Tuning a nanobody against a UspA domain protein from Caldisericota

The target, a UspA domain-containing protein (possibly just one domain of it): MFKVIILSYDFSKFSEMAIPYVKEFRNFGTEKVILVTALEYEGLSARLVSRSVELSEYKENTIKRLEPVKKEFEEVGLDVGVFVEYGIASEIIVKEAIEEKAGLIIMGALGSGLASNLLGSTVQNVLKISPVPVFIVPAK

The starting nanobody: DVQLVESGGGLVQPGGSLRLSCAASESTFSGFDMAWYRQGPGEQRELVAVITPRGGAAYADSVKGRFTISRDNAKNMVYLLMSNLRPEDTAVYYCNRLGSEPWGQGTQVTVSS

Predicted structure:
Amino acid sequence: MFKVIILSYDFSKFSEMAIPYVKEFRNFGTEKVILVTALEYEGLSARLVSRSVELSEYKENTIKRLEPVKKEFEEVGLDVGVFVEYGIASEIIVKEAIEEKAGLIIMGALGSGLASNLLGSTVQNVLKISPVPVFIVPAK
Amino acid sequence: DVQLVESGGGLVQPGGSLRLSCAASESTFSGFDMAWYRQGPGEQRELVAVITPRGGAAYADSVKGRFTISRDNAKNMVYLLMSNLRPEDTAVYYCNRLGSEPWGQGTQVTVSS
């Protein structure tokens, strides 16, 4: 059931808090984790960056920033996939879960820049459209 | 396997118009920011236009006011309407997810008198 799982990772302390829980899923038969990071073009600038190299480099640099997390999961025997794309985070997360036939999505309750009692907007939207269970790691 | 196909290029005189089309699979298209790129003879690939899933668009300064990007989410299509074409618009045009290498063969646009 949990052979393949998704970890939504946005470099916030809340997504970092999910890492130990992903490792524990080895005890429930998890073999592969796919790290999913959505990049938001609208958060960069209203003006188009005319150099396509910069957008590709930002994506590549994000993949490099995931390498320590990837290695941490590999050290406990997990296969690790990495998926970094520009788009709507909730749609990308759910689409990747479907494409990879994941049985579970793991998310922190809050995203980068949020400090509230409400669930982050990405989490709320994932809950509305996910065809699989969502494991939400609390902020505390 | 090819996950998207560009079409609609051709030979056109300066001042002319063309509409490029990009047919993609749902897995390539849905939820992603999509873009048109171009690469002229001996030049590096450049970003021409971006469109978000909700229809927000942005353009390179060189094409702003002349080109219009649009998308049809029900059909998984992206379009580029090119108006007032100039010889410097001559290039192979590629469609893909923003920040991705071209997956299709592209479509040639040639602007020549």

The site spans a strand carrying the target's F83, E85 and Y86, the adjacent I88 and I92, and a stretch from Y41 into the helix bearing S52, L55 and K59. The nanobody's CDR1 pairs backbone to backbone with Y86 and I88, CDR2 touches Y41, E42 and I88, and CDR3 reaches L55, K59 and E85. Numbering is sequential along each chain, not by an antibody scheme.

All structures and binding effects here are computed predictions, not measurements. Each variant is built on and compared with the template, meaning the best design so far. Substitutions are always in the binder.

The first variant is A58→D in CDR2, where the alanine rests against the target's Y41. With A58→D, the predicted affinity rises. The aspartate keeps that contact and adds a hydrogen bond to Y41, which plausibly explains the gain. This becomes the template.

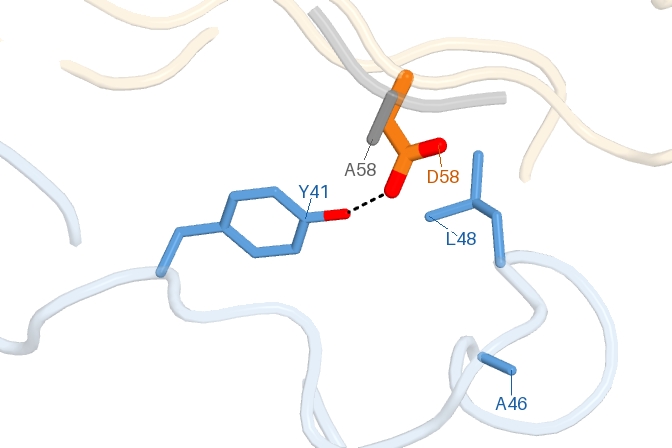
A58→D beside the target's Y41, A46 and L48, with the old side chain gray, the new one orange and target residues blue. Each close-up shows one of several predicted models, with close polar atoms joined by dashes; the text follows the consensus of the predictions, so the two can differ.

D33→W replaces a CDR1 aspartate that lies against the target's Y86 and pairs with its backbone. Compared with the template, it is predicted to reduce affinity. The tryptophan keeps the pairing and also reaches Y41 and L48, but the binder's V50 and L98 lose Y41, and D58 trades its Y41 hydrogen bond for one to the L48 backbone. Making room for the ring seems to cost more than it returns here.

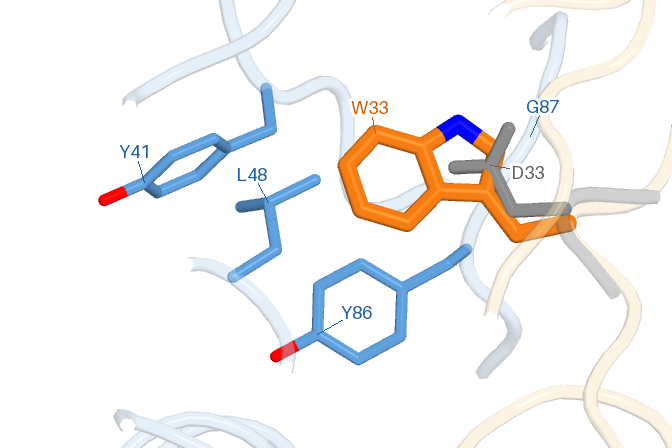
D33→W with the target's Y41, L48, Y86 and G87.

Next is F32→L + D33→W + P53→A. F32 sits against the target's F83, E85, I92 and K95, D33 against Y86, and P53 against I88. The combination is likely beneficial for binding, going by the prediction. L32 and A53 keep their predecessors' partners, W33 rearranges its surroundings as before, and the pose shifts. Perhaps the smaller side chains let the binder settle around the tryptophan, though this variant cannot separate their contributions. All three carry forward.

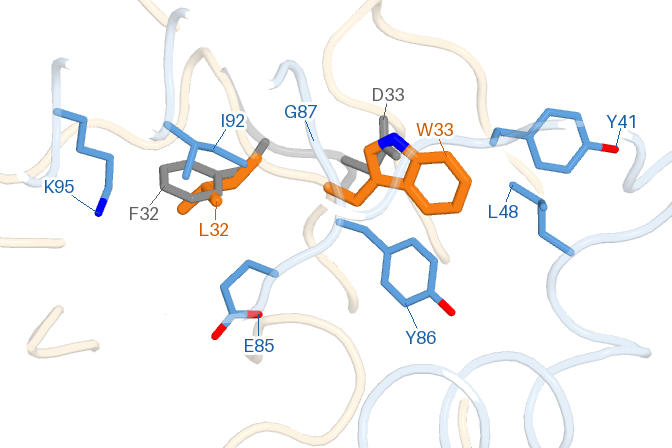
F32→L and D33→W with the target's Y41, L48, E85, Y86, I92 and K95.

G99→A changes a CDR3 glycine that only grazes the target's K59. With it, the modelled affinity goes up. The alanine packs against S56, and its backbone hydrogen bonds to K59 while that of the binder's R97 stops doing so. A methyl group probably fills a small gap and steadies the loop. A99 joins the template.

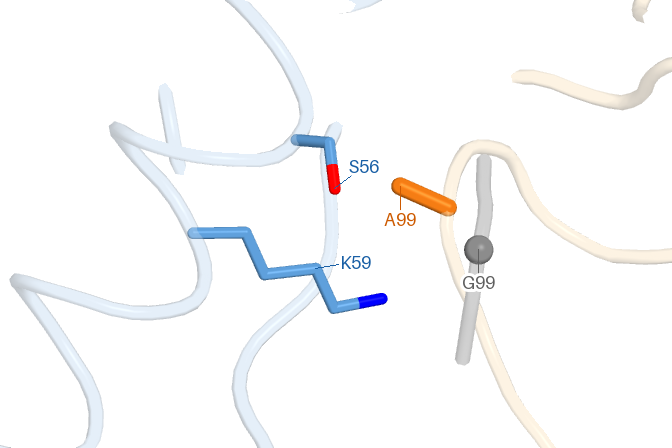
G99→A with the target's S56 and K59.

W33→K swaps out the ring lying among the target's Y41, L48 and Y86. It is predicted to reduce affinity sharply. No reliable pose emerges, so there are no new contacts to read. A flexible, charged chain is presumably a poor replacement in these aromatic and aliphatic surroundings.

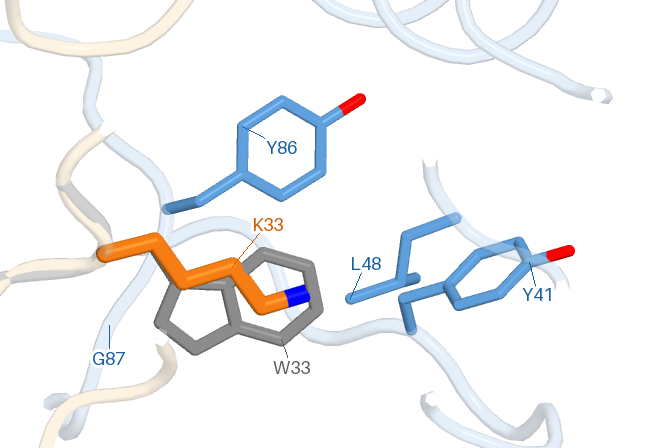
W33→K laid onto the template's pose, with the target's Y41, L48, Y86 and G87.

L98→N alters the CDR3 leucine that packs against the target's L55 and Y86 and bonds to K59 through its backbone. The prediction marks this as strongly detrimental. Asparagine keeps the backbone bond but loses the packing, and neighbouring A99 lets go of S56 and K59. The leucine appears to be a hydrophobic anchor for the loop.

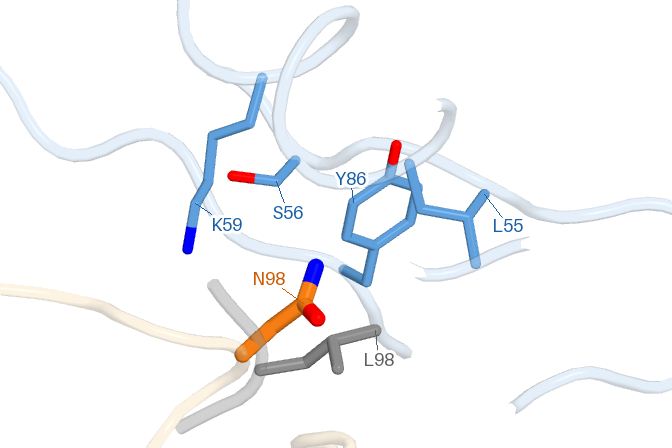
L98→N with the target's L55, S56, K59 and Y86.

D58→G removes a side chain that now nestles along the target's S45 to V49 loop, hydrogen bonding to the backbone of L48 and V49. With glycine, the predicted affinity falls steeply. Only a glancing contact with V49 remains, and the binder's T28 loses its backbone bond to the target's E99. The carboxylate was probably pinning the loop.

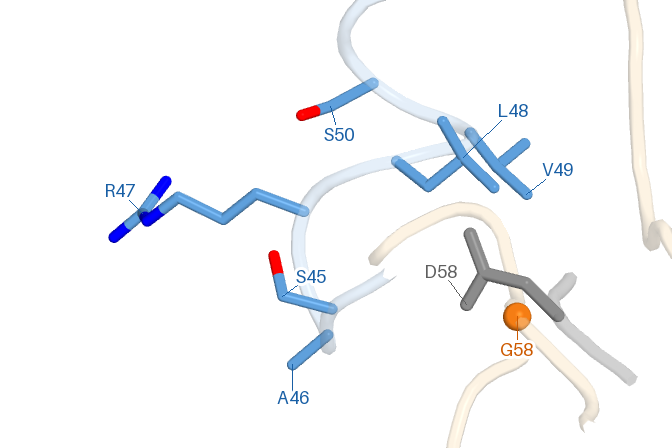
D58→G with the target's loop from S45 to S50.

D58→Y puts a large aromatic in place of that same loop-binding aspartate. It is expected to weaken binding relative to the template. The tyrosine packs against the target's L44 instead, the backbone bonds go, and W33 loses L48. The ring seems unable to fit where the aspartate did.

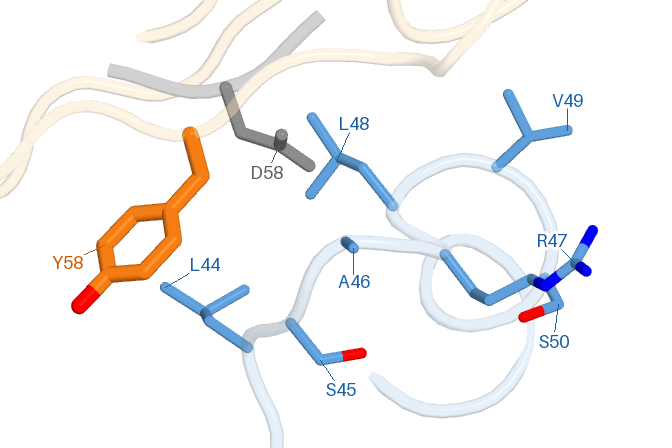
D58→Y with the target's loop from L44 to S50.

In L32→Y + R54→F + Y59→P, the leucine starts against the target's F83, E85, I92 and K95, the arginine against I88, and the tyrosine just brushing V49. The set is predicted to be highly detrimental. F54 and P59 keep similar contacts, but Y32 loses K95, T28 loses K95 and E99, and W33 loses Y41. A bulkier residue 32 may displace CDR1, or proline may distort CDR2, but no single substitution can be blamed.

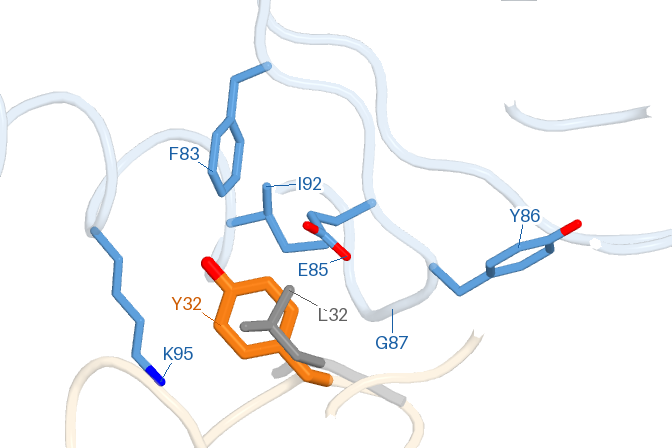
L32→Y with the target's F83, E85, Y86, I92 and K95.

R97→L replaces the CDR3 arginine that packs against the target's E85 and forms a salt bridge with it. With leucine, the computed affinity stays about where it was. The packing survives without the charge pair, suggesting that the salt bridge contributes little on balance. The template keeps R97.

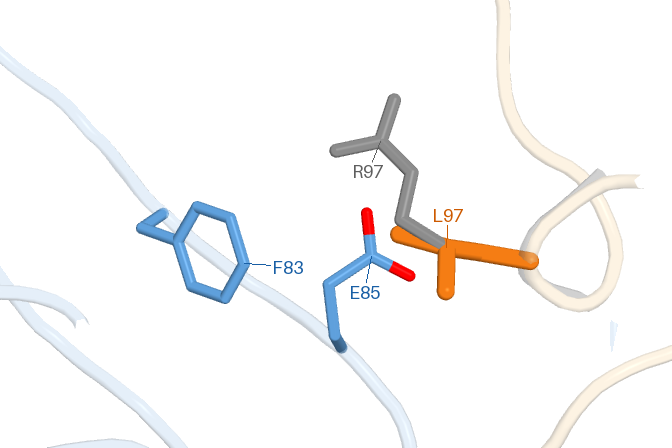
R97→L with the target's F83 and E85.

S30→G + D58→Q + Y59→A changes a serine hydrogen bonded to the target's E91, the aspartate holding the S45 to V49 loop, and the tyrosine near V49. Together they are predicted to lower affinity. G30 gives up the E91 bond, while A59 still only skims V49. The longer Q58 bonds to the backbone of S45 and L48, but no longer V49. Either altered set of hydrogen bonds could be responsible.

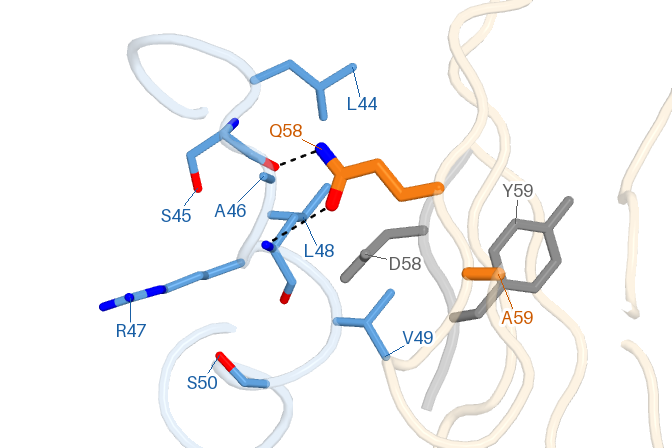
D58→Q and Y59→A with the target's loop from L44 to S50.

R97→D reverses the charge of the arginine paired with the target's E85. In the model it is very detrimental to binding. The aspartate sits close to E85, and T28 loses its bond to E99. Since leucine is tolerated here, repulsion between the acids is a likelier cause than the missing salt bridge.

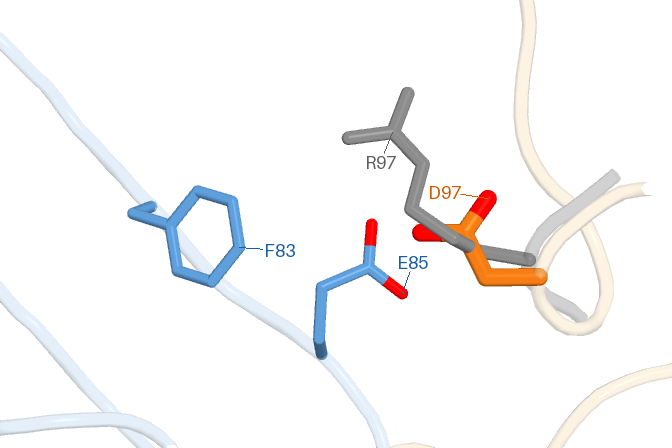
R97→D with the target's F83 and E85.

A53→P restores the original proline where alanine touches the target's I88. With this reversion, the predicted affinity drops a long way. Proline still touches I88, but in CDR1, S27 and T28 lose their bonds to E99, S30 switches from E91 to K95, and E26 comes close to the like-charged E99. So A53 matters in this template, perhaps because the rigid proline ring changes how CDR1 is seated.

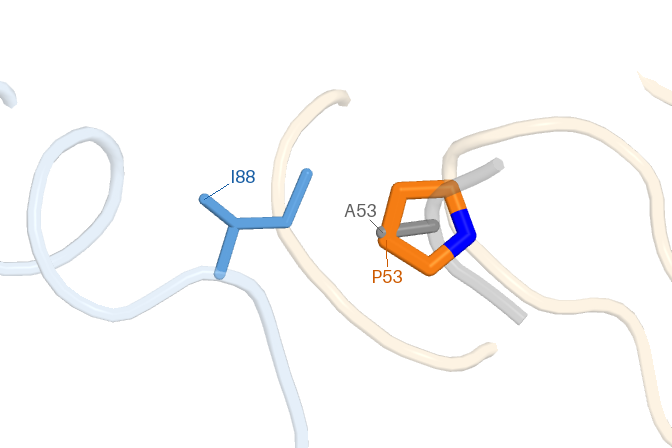
A53→P with the target's I88.

D58→L exchanges the aspartate bonded to the target's L48 and V49 backbone for a similarly shaped nonpolar residue. It is predicted to reduce affinity. Leucine packs against L44, S45, L48 and V49 but cannot make those hydrogen bonds, and the binder's T28 and L98 lose backbone bonds too. Packing alone apparently does not make up for the carboxylate.

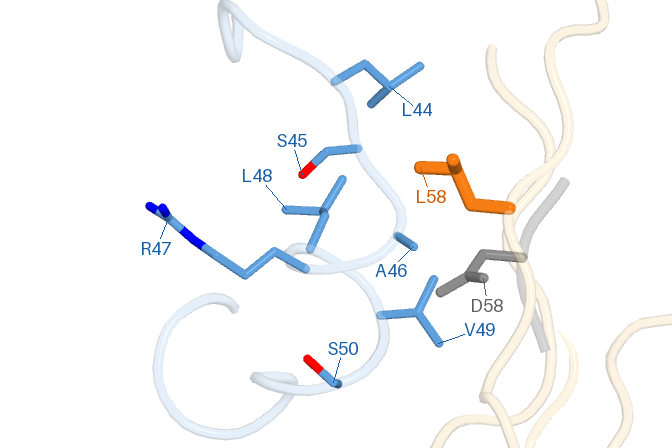
D58→L with the target's loop from L44 to S50.

S100→R replaces a CDR3 serine that hydrogen bonds to the target's K59 and E85. The computed effect on binding is detrimental. The arginine finds no lasting contact, and the binder's R97 ends up near the target's positively charged K95. A small hydroxyl seems better suited to linking a lysine and a glutamate than a long cation is.

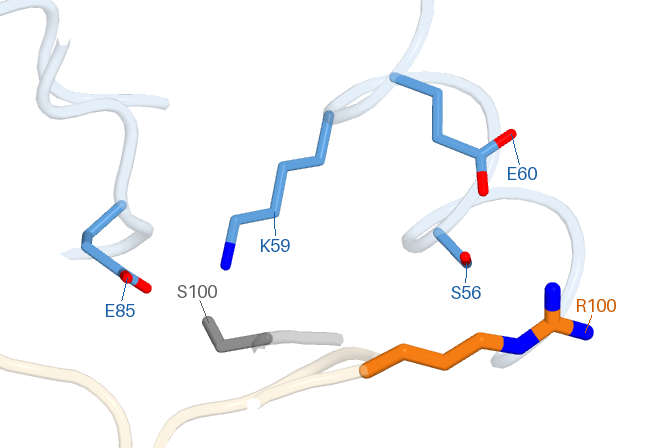
S100→R with the target's S56, K59, E60 and E85.

L32→I + A57→V + A99→E alters the leucine against the target's F83, E85, I92 and K95, an alanine grazing S45, and the alanine at S56 and K59. With these, the modelled affinity falls. I32 retains only I92, V57 makes little contact, and E99 of the binder keeps S56 but loses the backbone bond to K59. The losses at 32 and 99 are both plausible causes, and neither is isolated.

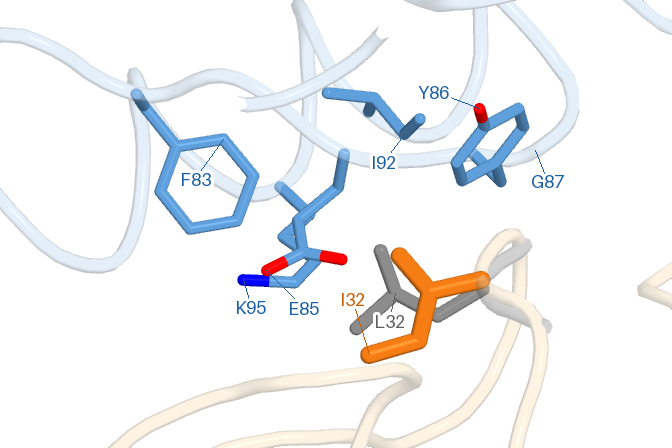
L32→I with the target's F83, E85, Y86, I92 and K95.

G56→N changes a CDR2 glycine at the fringe of the target's S45. It is predicted to leave affinity roughly unchanged. The asparagine makes no persistent contact, as might be expected at the edge of an interface, and the template stays as it is.

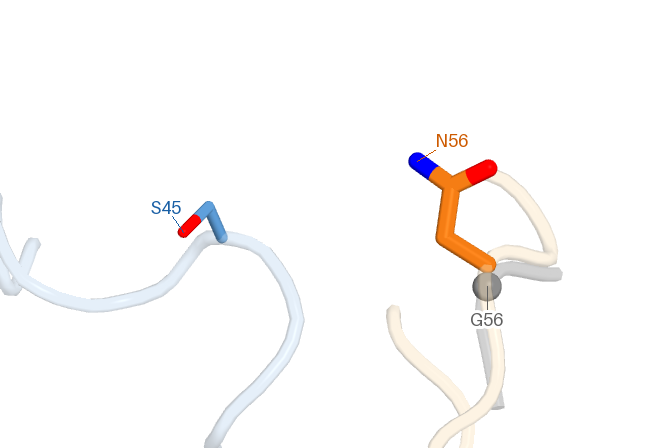
G56→N with the target's S45.

The best design overall is the one reached with G99→A, carrying F32→L + D33→W + P53→A + A58→D + G99→A. It is predicted to bind far better than the starting nanobody, with a confidently modelled interface.

Its sequence: DVQLVESGGGLVQPGGSLRLSCAASESTFSGLWMAWYRQGPGEQRELVAVITARGGADYADSVKGRFTISRDNAKNMVYLLMSNLRPEDTAVYYCNRLASEPWGQGTQVTVSS

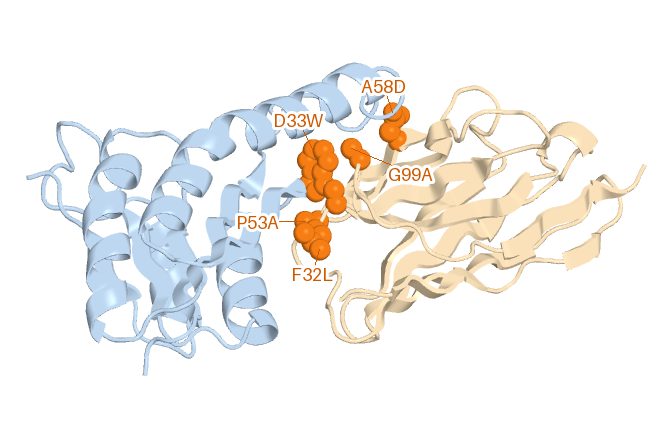
The final complex, with the target pale blue, the binder pale orange and side chains that differ from the start as orange spheres.

For this target, the predictions favor a CDR1 that pairs with the backbone of Y86 and I88, with binder residues 27, 28 and 30 hydrogen bonding to the target's E99 and E91. Tryptophan at 33 suits Y41, L48 and Y86, but pays off only alongside leucine at 32 and alanine at 53. Position 58 is best served by aspartate, whose short carboxylate binds the backbone of L48 and V49. In CDR3, the preference is for leucine at 98 against L55 and Y86, alanine at 99 against S56, and serine at 100 between K59 and E85. There is latitude at 56, and 97 accepts arginine or leucine.

The predictions argue most strongly against lysine at 33, proline at 53, glycine at 58, aspartate at 97 and asparagine at 98, and also against tyrosine or leucine at 58 and arginine at 100.